# Substitutions in a minibinder against an Actinoplanes phage recombinase

The starting design was a 69-residue minibinder that laid two helices and their connecting loop against a putative RecA/RadA family phage recombinase from Actinoplanes.

Target sequence: MRDAYAVDIVFCLDVTGSMYPIVDRLKEGVLTLPKRLAEAAAVGDKAIGELRVRFVAYRDFRDNPADALQESRFFRMPAQAGELETAVRDLEAGGGGDEPESGLEALAVAFGSDWCAGANRRHLVVVLTDASAHPLGVGRAAPDYPPAAPATLDDLAAVWVGSNPEASRLLLFAPATTPWAGMTAWRDTVHVPSRPGNGLNEYALTEIVDAIAARI

Starting design: MTPRQARWAERFFANLVRRFRAHPGVFTEYVIRVHLRLFDRQIAQADPDVAARLRRYRRQFNAARRRYR

A model of the two together, with the target as the first chain:
Amino acid sequence: MRDAYAVDIVFCLDVTGSMYPIVDRLKEGVLTLPKRLAEAAAVGDKAIGELRVRFVAYRDFRDNPADALQESRFFRMPAQAGELETAVRDLEAGGGGDEPESGLEALAVAFGSDWCAGANRRHLVVVLTDASAHPLGVGRAAPDYPPAAPATLDDLAAVWVGSNPEASRLLLFAPATTPWAGMTAWRDTVHVPSRPGNGLNEYALTEIVDAIAARI
Amino acid sequence: MTPRQARWAERFFANLVRRFRAHPGVFTEYVIRVHLRLFDRQIAQADPDVAARLRRYRRQFNAARRRYR
Repeated sequence: MRDAYAVDIVFCLDVTGSMYPIVDRLKEGVLTLPKRLAEAAAVGDKAIGELRVRFVAYRDFRDNPADALQESRFFRMPAQAGELETAVRDLEAGGGGDEPESGLEALAVAFGSDWCAGANRRHLVVVLTDASAHPLGVGRAAPDYPPAAPATLDDLAAVWVGSNPEASRLLLFAPATTPWAGMTAWRDTVHVPSRPGNGLNEYALTEIVDAIAARI
Repeated sequence: MTPRQARWAERFFANLVRRFRAHPGVFTEYVIRVHLRLFDRQIAQADPDVAARLRRYRRQFNAARRRYR
């Protein structure tokens, strides 16, 4: 293989009630994800030499202050696929609904992940949501509000600028509204519009996997 | 600061020190200032033991900045 990559993926997953279709598909697809990604990458003559997956599942720090964020560690795939499957099965779509959610706080937590260093790396952050996001700071009274969350979107963009410019990629499956639409100006950021409130039901899992593989 | 918040803070700054050492050139003065504000805010919220660890990361970051210049 001419291009072999060590790939870290963090999914920022909106788990509010309308998201049940994609949450259910992810639960069903976890064990096949390494094979699907390897096959999709091979179409572009790329190999995945190492794969680690983490999720940051989020709701709304204002409306769900005790339950706004469920996160995992990185799991090495495929060796720890069963551990990832167990962690994902504990996710339940609920809360929030159609209101803006705390997606920018979830991004701040994802940007601070334990990324592996080294050559030929990809550090992918993938947002999956059918809702807009609150301005940063909404829900800050919550007991587990992330302290690394910046005060403004411009400051969050500065945190992104400080990521690894060779490895870091941001993929947004999100509505074509503020703040998501404007984030295409960020380095190595791609926005795939989602229908508001539709739980990403318009996308097959393979379409999501293909979009991820294209960013490797 | 809850134990979970402390874990996030320590992870973020350990990763920041590594990122700066590897790719210092993407850290403009504005980007550096944003990260220093995040250090200060998190140190101010932390219990003494966590704050001491965060101050060590801040010292490492500032030492790396001096070497780069």

Every structure and binding outcome here was computed, not measured.

Helix 1 ran from target E71 and D144, past G112, toward G162, with binder W8 resting on target L69, E71, V109 and P146. The connecting loop sat by target P165, and helix 2 returned along target A158 and D155 toward the proline-rich loop around P147.

## V26→I and F27→T

In the binder's loop, V26 lay against target G162 and P165, and F27 against G162. The candidate, modelled in complex with the target, was seemingly a weaker binder. I26 touched target V161 and P165, but T27 found no lasting partner, perhaps being too short to replace the ring.

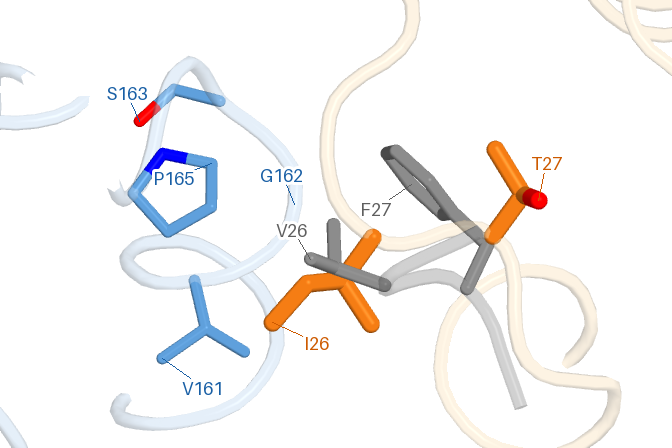
V26→I and F27→T, with old side chains gray, new ones orange, and target V161, G162, S163 and P165 blue. Dashes in these pictures mark polar contacts in a single prediction; the text follows the consensus of the predictions, so the two can differ.

## F12→Y and V34→S

F12 in helix 1 sat among target G112, A148 and V159, while V34 in helix 2 met D155 and A158. On this prediction, the pair would make binding much weaker. No reliable pose emerged, though adding hydroxyls to largely nonpolar contacts may have been costly.

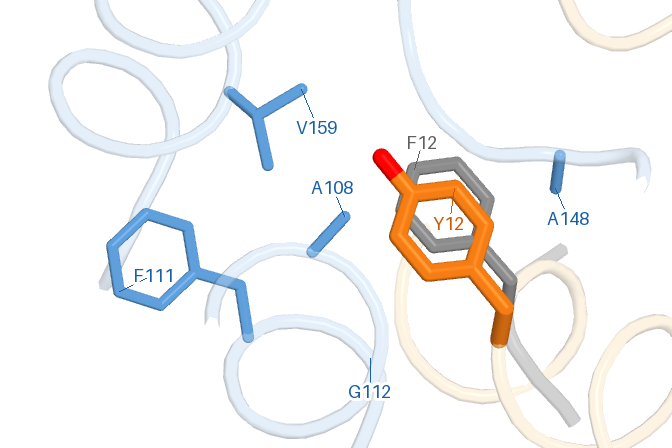
F12→Y beside target G112, A148 and V159.

## T2→D and R11→Y

Near the binder's N-terminus, T2 hydrogen-bonded to target D144. R11 in helix 1 paired with target E71 and lay along G112 to D114, close to positively charged R54. With both substitutions, binding was expected to be far poorer. Y11 touched only target D114, and D2 put a negative charge beside D144, a plausible source of repulsion.

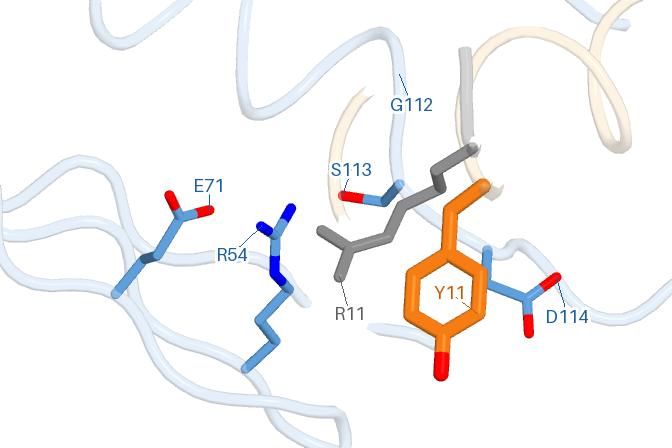
R11→Y beside target R54, E71 and D114.

## R11→K, V26→I and R41→Q

Binder R11 bridged to target E71, V26 touched G162 and P165, and R41 in helix 2 bonded to the P147 and A149 backbone. Predicted binding after these substitutions was worse than that of the running best. K11 lost the bridge but stayed near target R54, I26 kept only P165, and Q41 had no stable contact. Binder H23 also lost contacts, so the cost may have been shared.

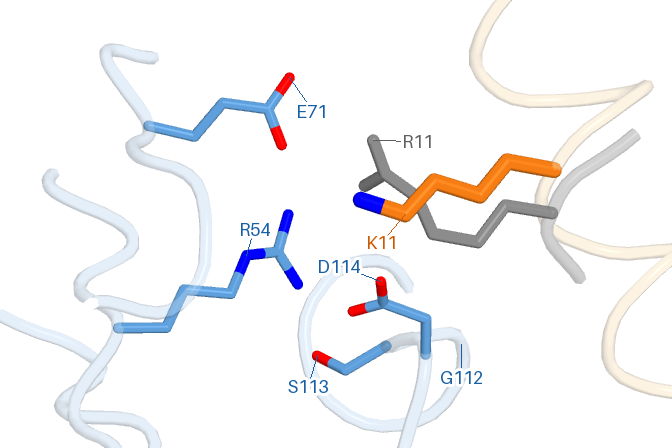
R11→K beside target R54, E71 and D114.

## F12→W and Y30→H

Binder F12 contacted target G112, A148 and V159, while Y30 in helix 2 bonded to D155 and leaned on A158. In the model, the pair probably impaired binding. W12 kept the same partners, but H30 only grazed its neighbours. The lost hydrogen bond or the bulkier indole could have been responsible.

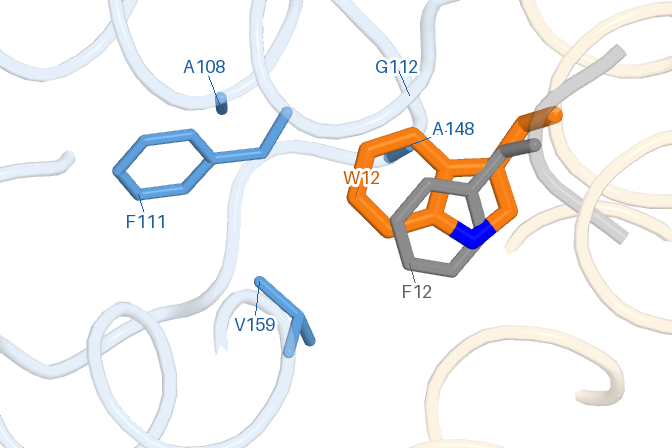
F12→W beside target G112, A148 and V159.

## F12→L and H23→Y

Binder F12 spanned target G112, A148 and V159, and H23 in the loop bonded to N164 and touched P165 and E166. Modelled with the target, this candidate seemed a much weaker binder. L12 retained only A148, while Y23 kept N164 and P165 but left E166. Binder R11 and Q42 lost polar contacts too, and neither substitution could be blamed alone.

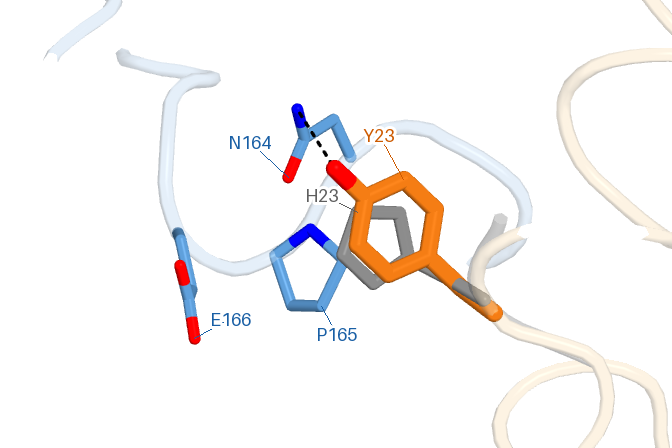
H23→Y beside target N164, P165 and E166.

## R37→K and L38→R

On helix 2, R37 formed a salt bridge with target D155, and L38 rested on target P150. The prediction was that these substitutions would weaken binding greatly. The binder could not be placed with confidence. Lysine preserved the charge, so arginine at a nonpolar contact seemed the likelier problem.

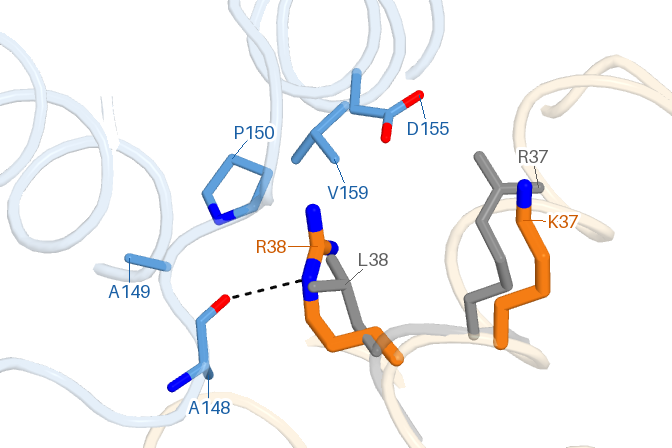
R37→K and L38→R beside target A148, P150 and D155.

## R4→K, R11→P and Q42→F

In helix 1, R4 paired with target E71 and D144, and R11 with E71. Q42 in helix 2 bonded to the target's P147 backbone. With all three replaced, computed binding was likely to be far poorer. The pose was uncertain, but proline, lacking a backbone NH, may have disrupted helix 1.

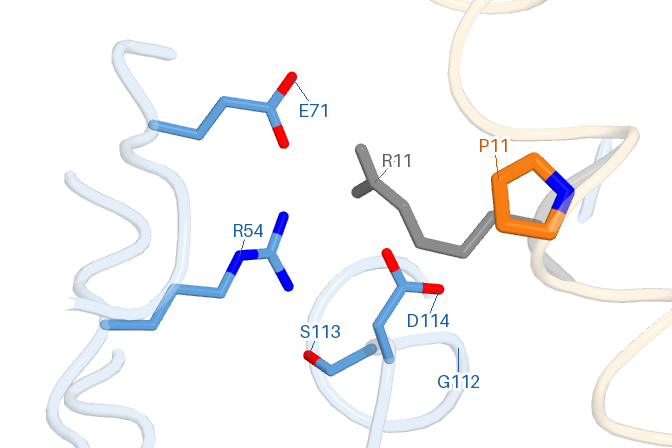
R11→P, laid onto the earlier design's pose, beside target R54, E71 and D114.

## V26→I, V31→I and V34→Y

Binder V26 touched target G162 and P165. In helix 2, V31 met target A158 and V161, and V34 met D155 and A158. Predicted binding fell far below that of the running best, still the starting design. No dependable pose was found, possibly because three larger side chains crowded a close fit.

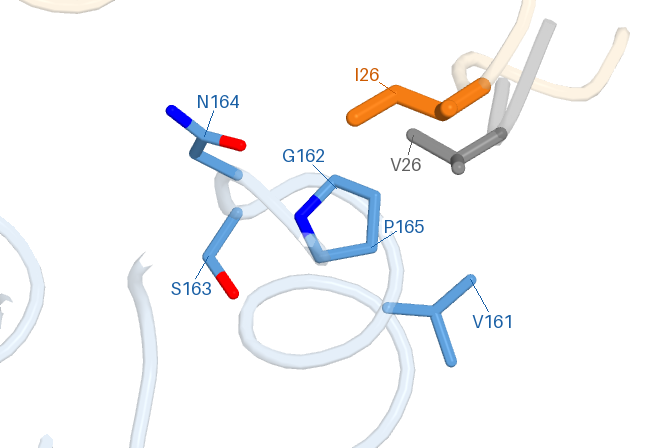
V26→I beside target V161, G162 and P165.

## H35→L and Q42→V

On helix 2, H35 touched target V159, while Q42 lay on P147 and A148 and bonded to the P147 backbone. By the model, the pair probably improved binding, and both substitutions were carried forward.

V42 kept the packing without the hydrogen bond, and L35 only brushed V159. Binder T2 gained target P143, and W8 gained P147 but left V109, while R4 lost its bridge to E71. Nonpolar side chains may have suited this proline, alanine and valine surface, although the contacts gave no clear explanation.

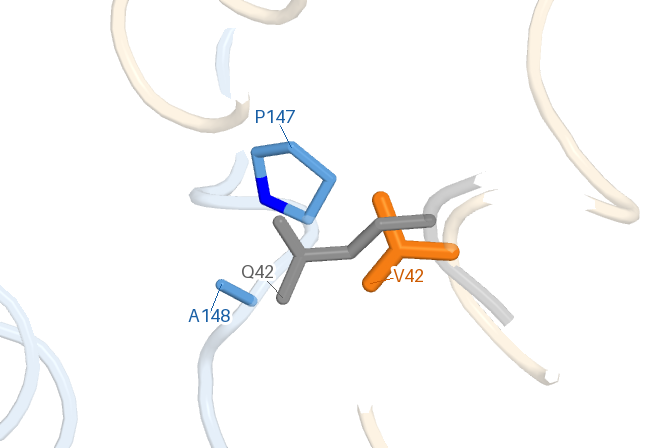
Q42→V beside target P147 and A148.

## R4→G, F12→K and F27→L

Binder R4 held target D144 and the L69 backbone, F12 met G112, A148 and V159, and F27 covered G162. On this prediction, the three substitutions would make binding far weaker. There was no trustworthy pose. Glycine removed a charged side chain, and lysine may have been poorly accommodated on a nonpolar patch.

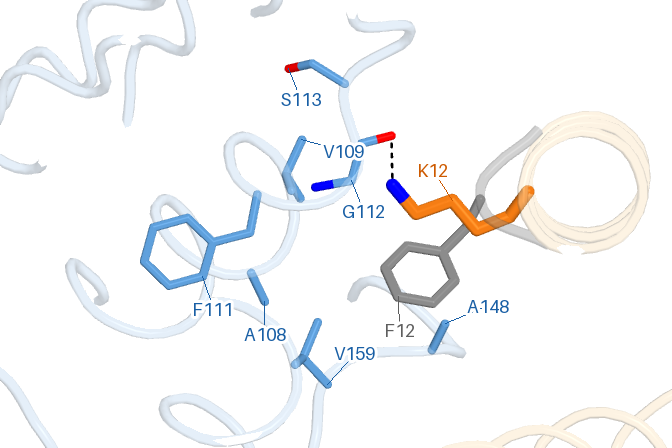
F12→K beside target G112, A148 and V159.

## M1→S, F12→I and V42→I

The binder's terminal M1 touched target P147, F12 lay on G112, A148 and V159, and V42 met P147 and A148. With these substitutions made, binding was expected to be much poorer. The model settled on no convincing pose, leaving the cause unresolved.

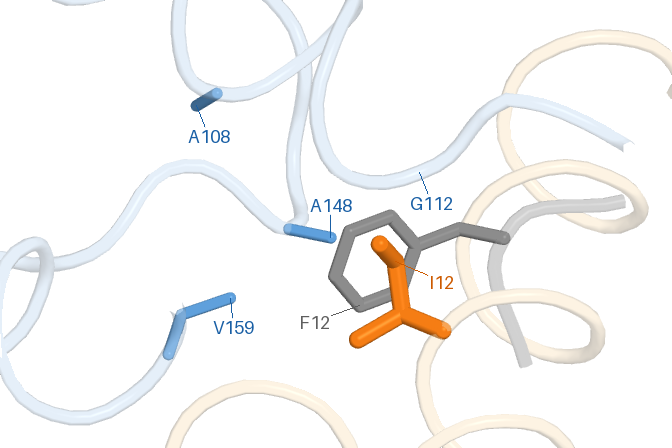
F12→I beside target G112, A148 and V159.

## R11→Q, F12→L and R19→N

Along helix 1 of the running best, R11 paired with target E71 near R54, and F12 touched G112, A148 and V159. Binder R19 bonded to the target's F111 backbone and lay against W115 and S163. Predicted binding after the substitutions was better than that of the running best, and all three were kept.

Q11 rested on target D114, L12 skimmed G112, A148 and S163, and N19 bonded to the G162 and S163 backbone while touching P165. Binder R4 regained target E71. Removing a positive charge near R54 and fitting a short amide to the backbone may both have helped. F12→L had also appeared in a losing candidate, so its own contribution remained unclear.

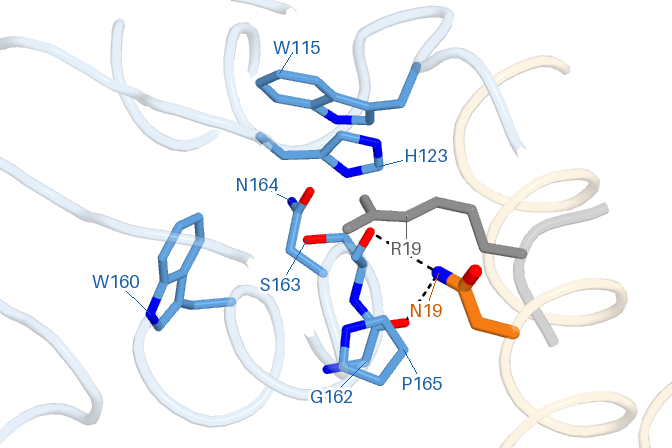
R19→N beside target W115, G162, S163 and P165.

## R4→F, Q5→H and N19→L

In helix 1, R4 bridged target E71 and D144, Q5 bonded to the target backbone at P143 and Y145, and N19 did so at G162 and S163. These substitutions probably impaired binding severely, according to the model. No firm pose resulted, plausibly because phenylalanine and leucine side chains cannot make those polar interactions.

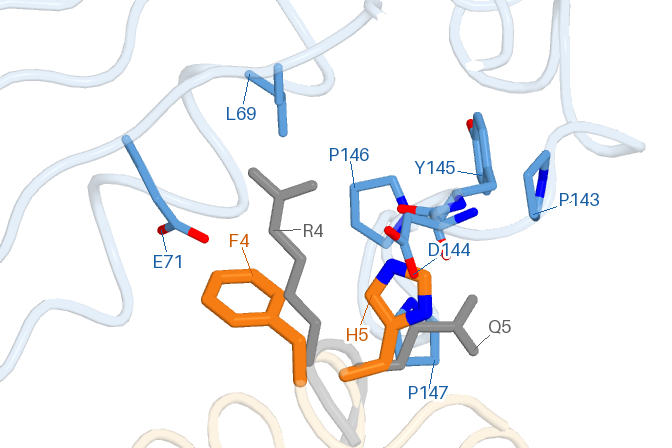
R4→F and Q5→H, laid onto the earlier design's pose, beside target E71, P143, D144 and Y145.

## L12→T, L16→Q and N19→R

On helix 1, L12 lightly touched target G112, A148 and S163, L16 covered G162, and N19 bonded to the G162 and S163 backbone. The modelled candidate was seemingly a far weaker binder. T12 met target A148, Q16 only grazed V159, and R19 returned to F111 and S163. Losing both leucines' nonpolar surface along with the asparagine's bonds could explain the drop.

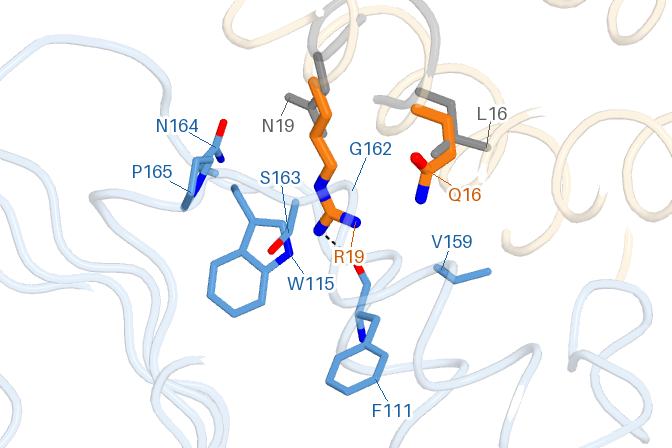
L16→Q and N19→R beside target F111, V159, G162 and S163.

## N15→L and N19→M

Both helix 1 asparagines bonded to target backbone, N15 at S113 and N19 at G162 and S163. On this prediction, replacing them would make binding much weaker. No pose was well supported, and the nonpolar replacements may have left those backbone groups without partners.

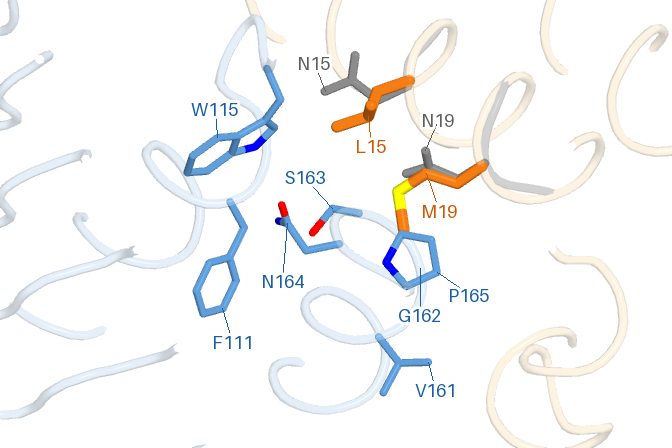
N15→L and N19→M, laid onto the earlier design's pose, beside target W115, G162 and S163.

## The design with R11→Q, F12→L, R19→N, H35→L and Q42→V

The best design overall carried these five substitutions. It had a confidently modelled interface and was predicted to bind better than the start.

Final design: MTPRQARWAEQLFANLVRNFRAHPGVFTEYVIRVLLRLFDRVIAQADPDVAARLRRYRRQFNAARRRYR

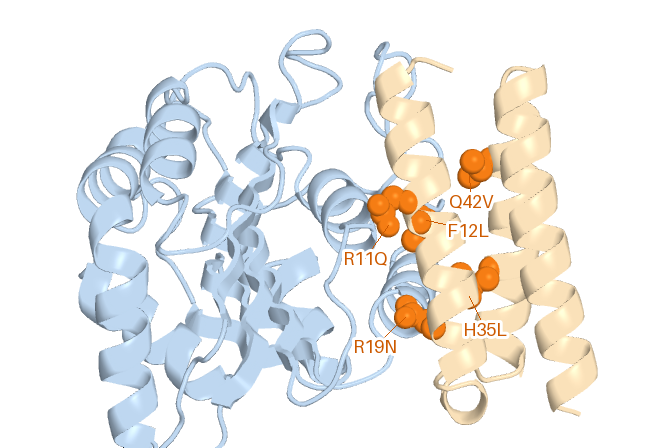
The whole final complex, with the target pale blue, the binder pale orange and side chains that differ from the start as orange spheres.

No substitution was tested alone, so preferences at single positions remained inferences. The predictions favored polar side chains facing the target's acids and backbone: binder R4 at target E71 and D144, Y30 and R37 at D155, and the amides of Q5, N15 and N19 at backbone groups. At binder position 11, near target R54, they favored neutral glutamine.

They favored nonpolar packing between these anchors, with binder W8 on target L69, V109 and P146, L16 and F27 over G162, and V42 on P147 and A148. Compact valines at binder positions 26, 31 and 34 suited the surface from target D155 to P165, and leucine was accommodated at 12 and 35.

The predictions disfavored candidates that put an acid beside target D144, a charge at binder position 12 or 38, proline in helix 1, extra bulk at the valines, or nonpolar side chains in place of binder R4, N15 and N19.